How can a small helical protein grip a surface where greasy aromatic rings lie among acidic side chains and loop backbone? The rings favor nonpolar company, while the polar groups need partners to replace any water they lose. The target that poses this problem is an N-6 DNA methylase from Companilactobacillus, possibly just one domain of it.

Target sequence: MNNNYIAVIIEGGAEKSIINVLLDHHLLKFDRNEMLEEDVIRERNGRTFAREHLTFGFQNNQISILRILDSHNEKFKIPKAYQRLISSITNLYTSPEIEMLFIVSNGDFDAFKNRKADKSGKKLSAHNWCKSHYKNMNNLKSPDFVYDYWNNQPDELVRTIKLYSRKCNYPFQNTLASILK

Starting design, a minibinder of 68 residues: PTLEEKIAGAKNQQGFIAVFEDALSEVDPKSSQAKILRNGIKLWKAAPYPAPEDVEVAKDKLVALLAD

Every structure and binding effect described here is predicted by computation, not measured. Each candidate makes one swap in the binder and is compared with the current lead, the best design up to that point.

What happens with K61S, in the binder's fourth helix? Predicted binding is reduced. The lysine lies against target T55 and F56 and hydrogen bonds to the backbone of T55. Serine is probably too short to do the same, although this candidate cannot be placed on the target reliably enough to check.

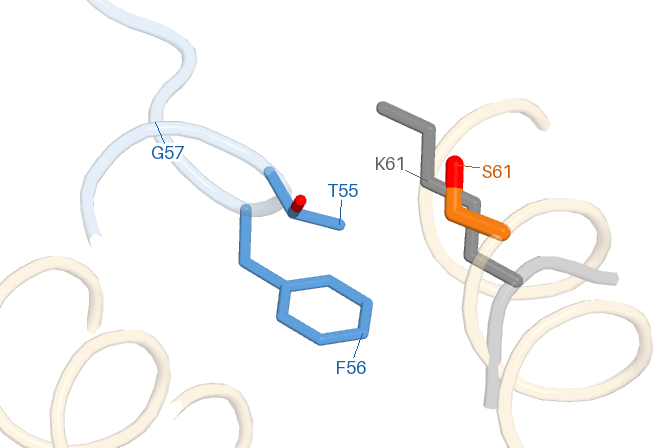
K61S is shown near target T55, F56 and G57, with the old side chain gray, the new one orange and target residues blue. Throughout, dashed lines are the polar contacts of just the one model drawn; the text counts only contacts that most of the models share.

How does F20R, in the second helix, fare? It greatly reduces predicted binding. The binder's phenylalanine meets the ring of target F56, and with arginine no dependable bound arrangement emerges. A likely reason is that an aromatic contact is given up for a charge that is costly to shield from water.

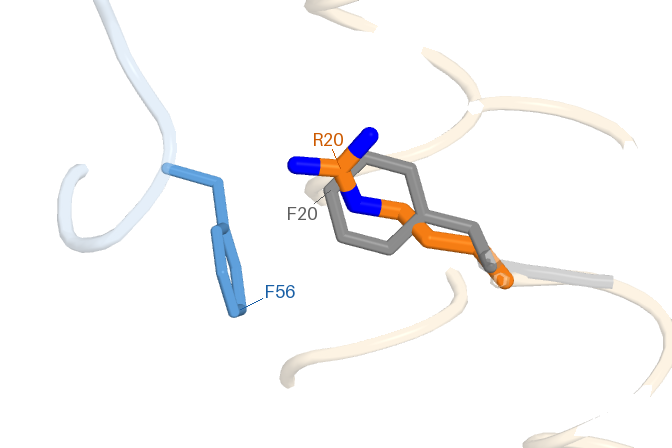
F20R is overlaid on the earlier design's pose beside target F56.

What does N39K do in the third helix? Predicted binding is reduced. The asparagine hydrogen bonds to the backbone of target E52 and touches target H53. Lysine might seem suited to an acidic neighborhood, but the candidate's placement is uncertain, and the longer chain may overshoot a backbone partner that the short amide reaches neatly.

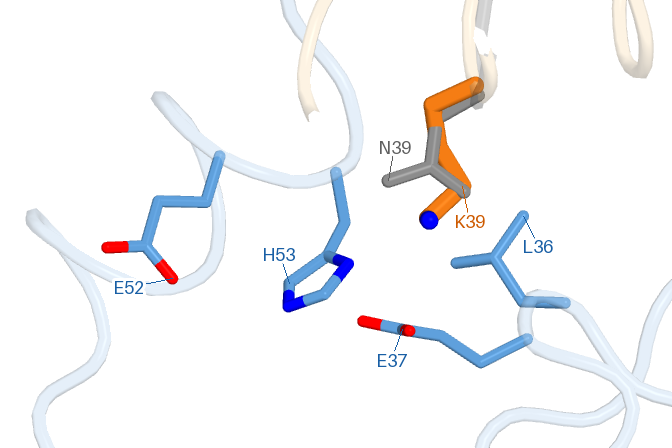
N39K appears among target L36, E37, E52 and H53.

And L62K, in the fourth helix? The result is a large reduction in predicted binding. The leucine is another nonpolar neighbor of target F56, whereas the lysine version yields no trustworthy complex. Presumably a flexible, charged chain is a poor substitute for a compact hydrocarbon surface beside the ring.

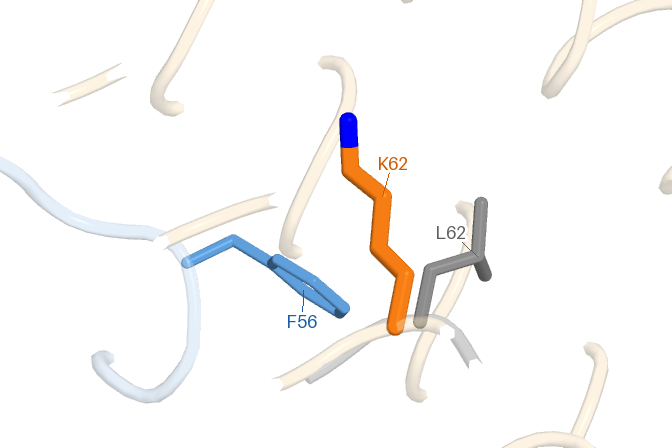
L62K is laid onto the earlier design's pose next to target F56.

What follows from L43R, in the third helix? Predicted binding is sharply reduced. The leucine rests against target N61 and hydrogen bonds to it through its own backbone. Arginine has the same backbone groups, so its length and charge are the likelier trouble, though its contacts cannot be assigned with confidence.

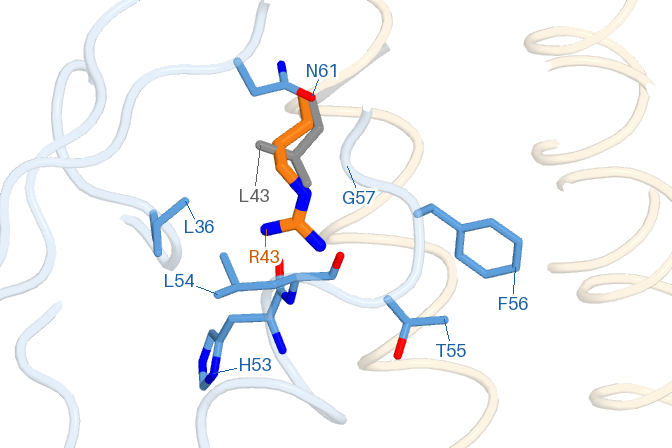
L43R is superimposed on the earlier design's pose near target L36, H53, F56 and N61.

How does the third helix respond to I36Y? This swap greatly reduces predicted binding and leaves the binder's position in doubt. The isoleucine fits against target E52, T55 and F56. Tyrosine could in principle pair with an aromatic neighbor, but its long, rigid ring may not fit the same space.

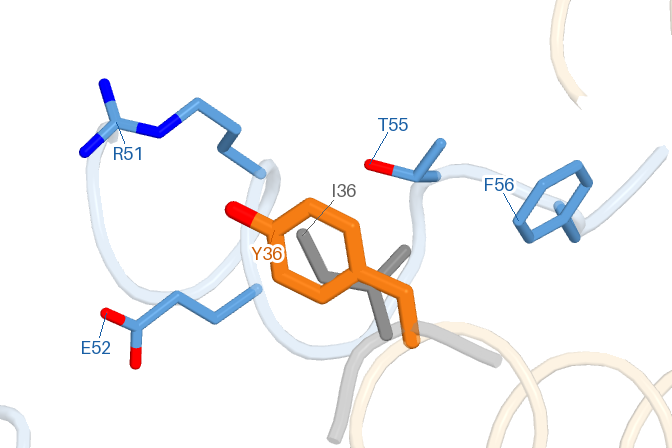
I36Y is drawn with target R51, E52, T55 and F56.

What about F20P, back in the second helix? Predicted binding is again greatly reduced, with no reliable complex to inspect. Like arginine, proline removes the ring that meets target F56, which may explain both results. It also lacks a backbone NH and could distort the helix. The starting design is still the current lead.

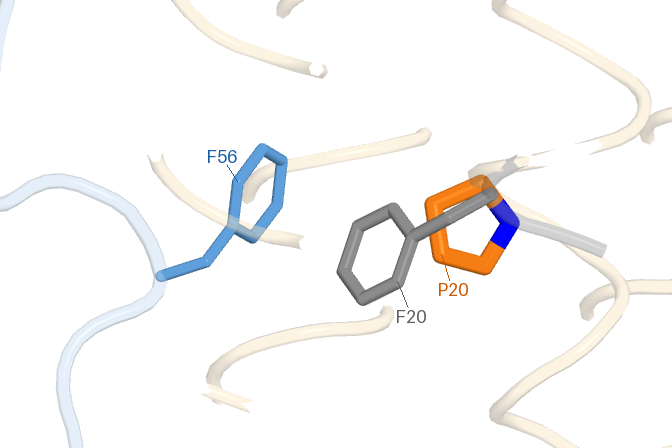
F20P is shown beside target F56.

What does P50V do in the loop between the third and fourth helices? Predicted binding is improved, and this candidate becomes the current lead. Both proline and valine contact target F58. Elsewhere, binder K42 loses its hydrogen bond to the backbone of target L36, binder L43 loses its backbone bond to target N61, and binder W44 stops packing against target F56. These contacts do not explain the gain; valine may let the loop settle more comfortably against F58.

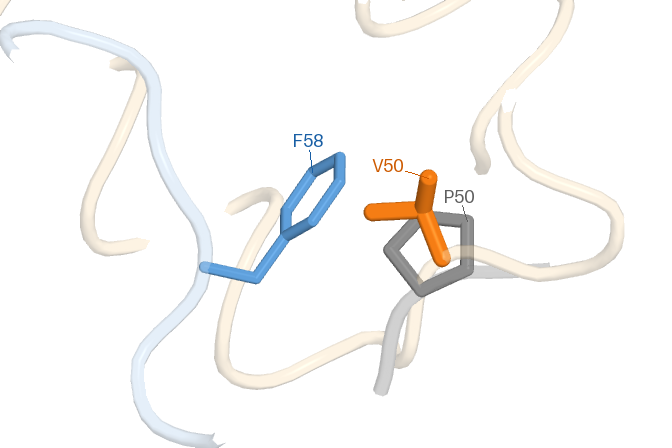
P50V is shown at target F58, with the old binder laid onto the new pose.

What if the same position then takes V50E? Predicted binding is reduced, so valine stays. Glutamate still touches target F58 and adds a hydrogen bond to target N60. That bond may not repay the cost of holding a carboxylate against a nonpolar ring.

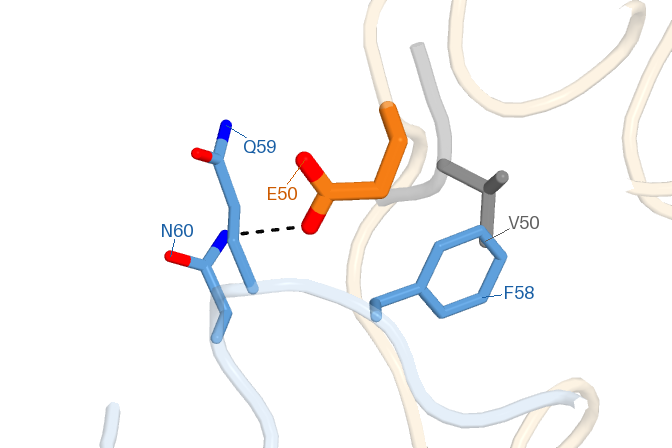
V50E is shown with target F58, Q59 and N60, the old binder overlaid on the new pose.

How does K61Q play out in the fourth helix? It brings a large reduction in predicted binding. Glutamine still lies against target T55 and F56, but the hydrogen bond moves from the backbone of T55 to that of F56. Binder L37 gains contact with target F56, while binder K35 stops packing against target E52 and binder N39 loses a hydrogen bond to target H53. Together with the serine result, this suggests that lysine's reach and charge help keep the interface aligned.

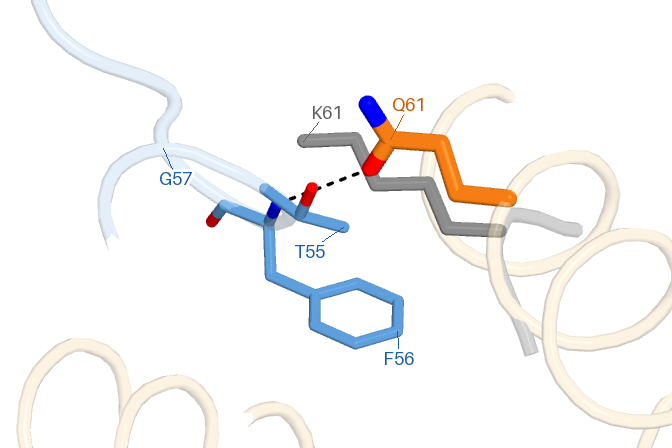
K61Q appears alongside target T55, F56 and G57.

What comes of A46R, at the end of the third helix? Predicted binding is greatly improved. In the current lead, the alanine makes no consistent contact with the target. Arginine extends along target Y5 and E38 and hydrogen bonds to the backbone of target N33, M35 and L36, while binder K42 gains a bond to the backbone of target E37. Arginine's broad, positive tip probably suits this cluster of carbonyl oxygens beside acidic residues. The current lead now carries P50V/A46R.

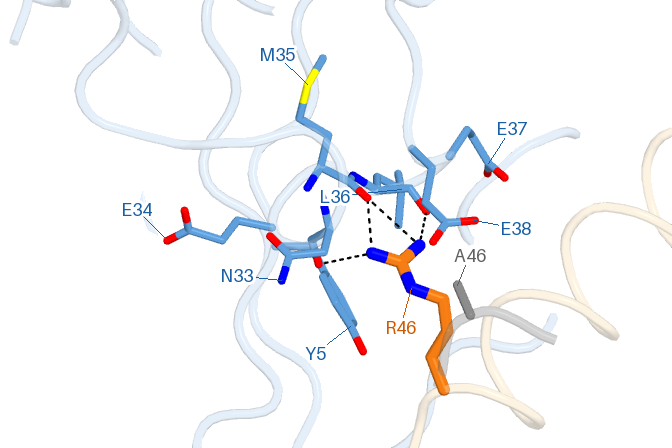
A46R is shown with target Y5 and the stretch from N33 to E38.

And A47L, in the loop just next door? Predicted binding is reduced. Leucine touches target F58, as alanine already does, but binder L43 loses its own contact with that ring. The larger side chain appears to compete with its neighbor for the same surface.

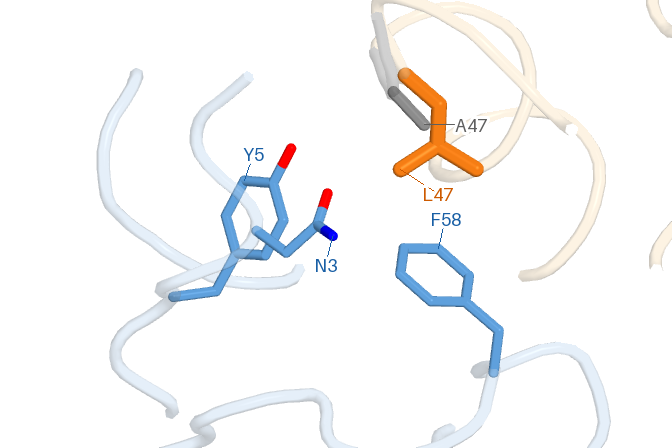
A47L is drawn near target N3, Y5 and F58.

What is the effect of L62W in the fourth helix? Predicted binding is steeply reduced, and the modelling settles on no convincing complex. Tryptophan is hydrophobic, but much bulkier than the leucine that contacts target F56. Since lysine also does poorly here, the position seems to need both nonpolar character and a size close to leucine's.

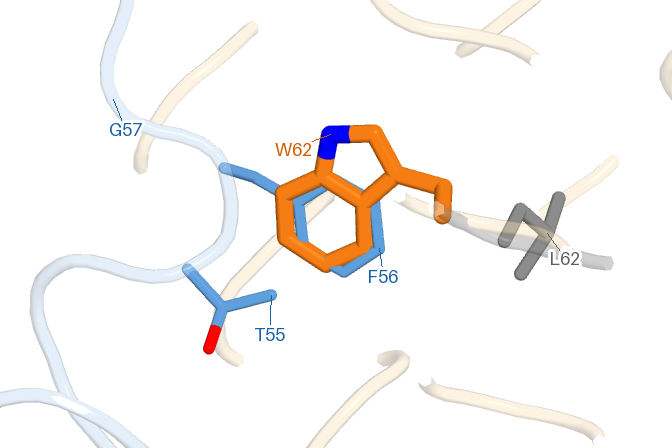
L62W is placed on the earlier design's pose by target T55, F56 and G57.

How does the loop take A47I? This swap reduces predicted binding. Isoleucine keeps alanine's contact with target F58 and also reaches target Y5. However, binder L43 again parts from target F58, and binder K42 loses its bond to the backbone of target E37. Both leucine and isoleucine thus suggest that extra bulk here disturbs the surrounding fit.

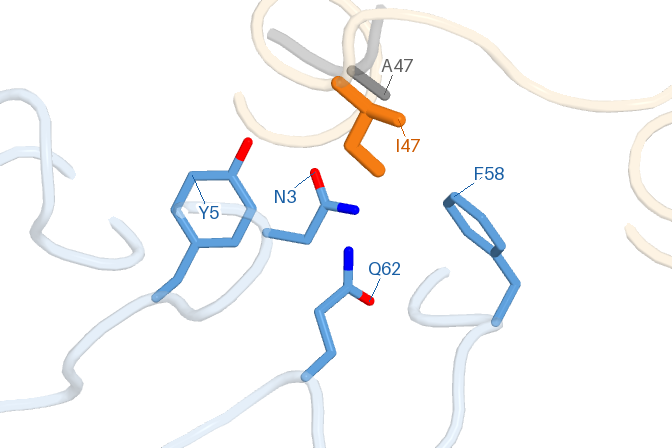
A47I appears among target N3, Y5, F58 and Q62.

What does A58V do in the fourth helix? Predicted binding is greatly reduced. The alanine only grazes target F56, whereas valine presses against it, and binder K42 loses its hydrogen bond to the backbone of target E37. Valine may crowd the ring and shift the binder, and its branched shape is also less suited to a helix. An added contact need not mean a better fit.

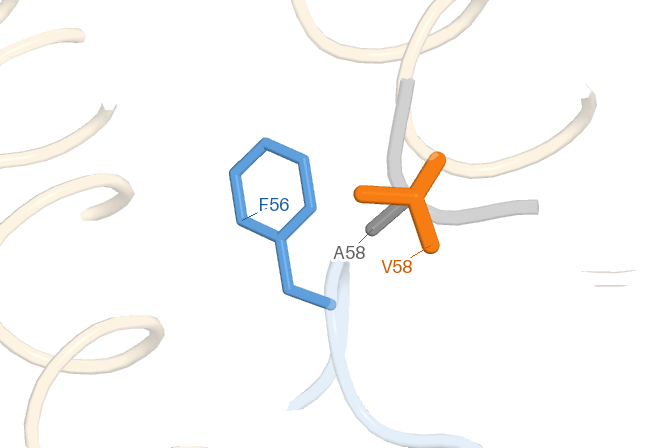
A58V is shown next to target F56.

The best design overall is A46R/P50V, whose predicted binding is greatly improved over the start and whose interface is modelled with confidence.

Its sequence: PTLEEKIAGAKNQQGFIAVFEDALSEVDPKSSQAKILRNGIKLWKRAPYVAPEDVEVAKDKLVALLAD

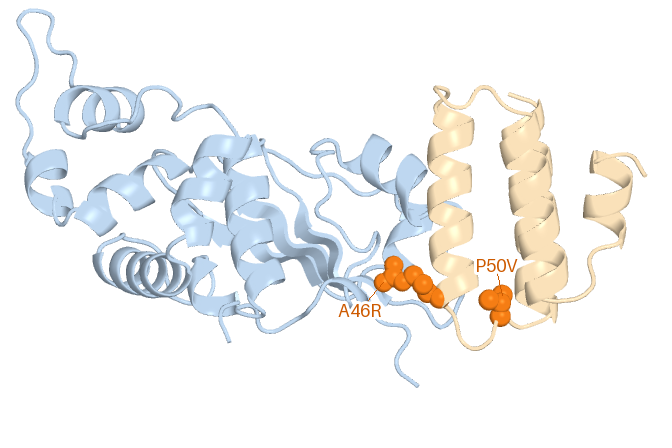
The whole final complex shows the target in pale blue and the binder in pale orange, with the A46R/P50V side chains as orange spheres.

The predictions favor a binder that fits closely around the target's F56 and F58. Target F56 is best served by an aromatic ring at binder F20 and medium-sized aliphatic chains at I36 and L62, with a small alanine at binder position 58 leaving room. Target F58 is best served by binder L43, a small A47 and a nonpolar V50. Binder L65 also contacts F56, and binder W44 and D54 contact F58, though no swap tests them.

Around this nonpolar center, the predictions favor hydrogen bond donors long enough, or short enough, to meet the target's backbone. Binder R46 reaches target N33, M35 and L36, binder K61 reaches target T55 and G57, and the short amide of binder N39 meets target E52. They disfavor charges in place of the nonpolar side chains around the rings, proline at binder position 20, shorter neutral replacements for K61, and added bulk at binder positions 36, 47, 58 and 62, even where that bulk makes a new contact.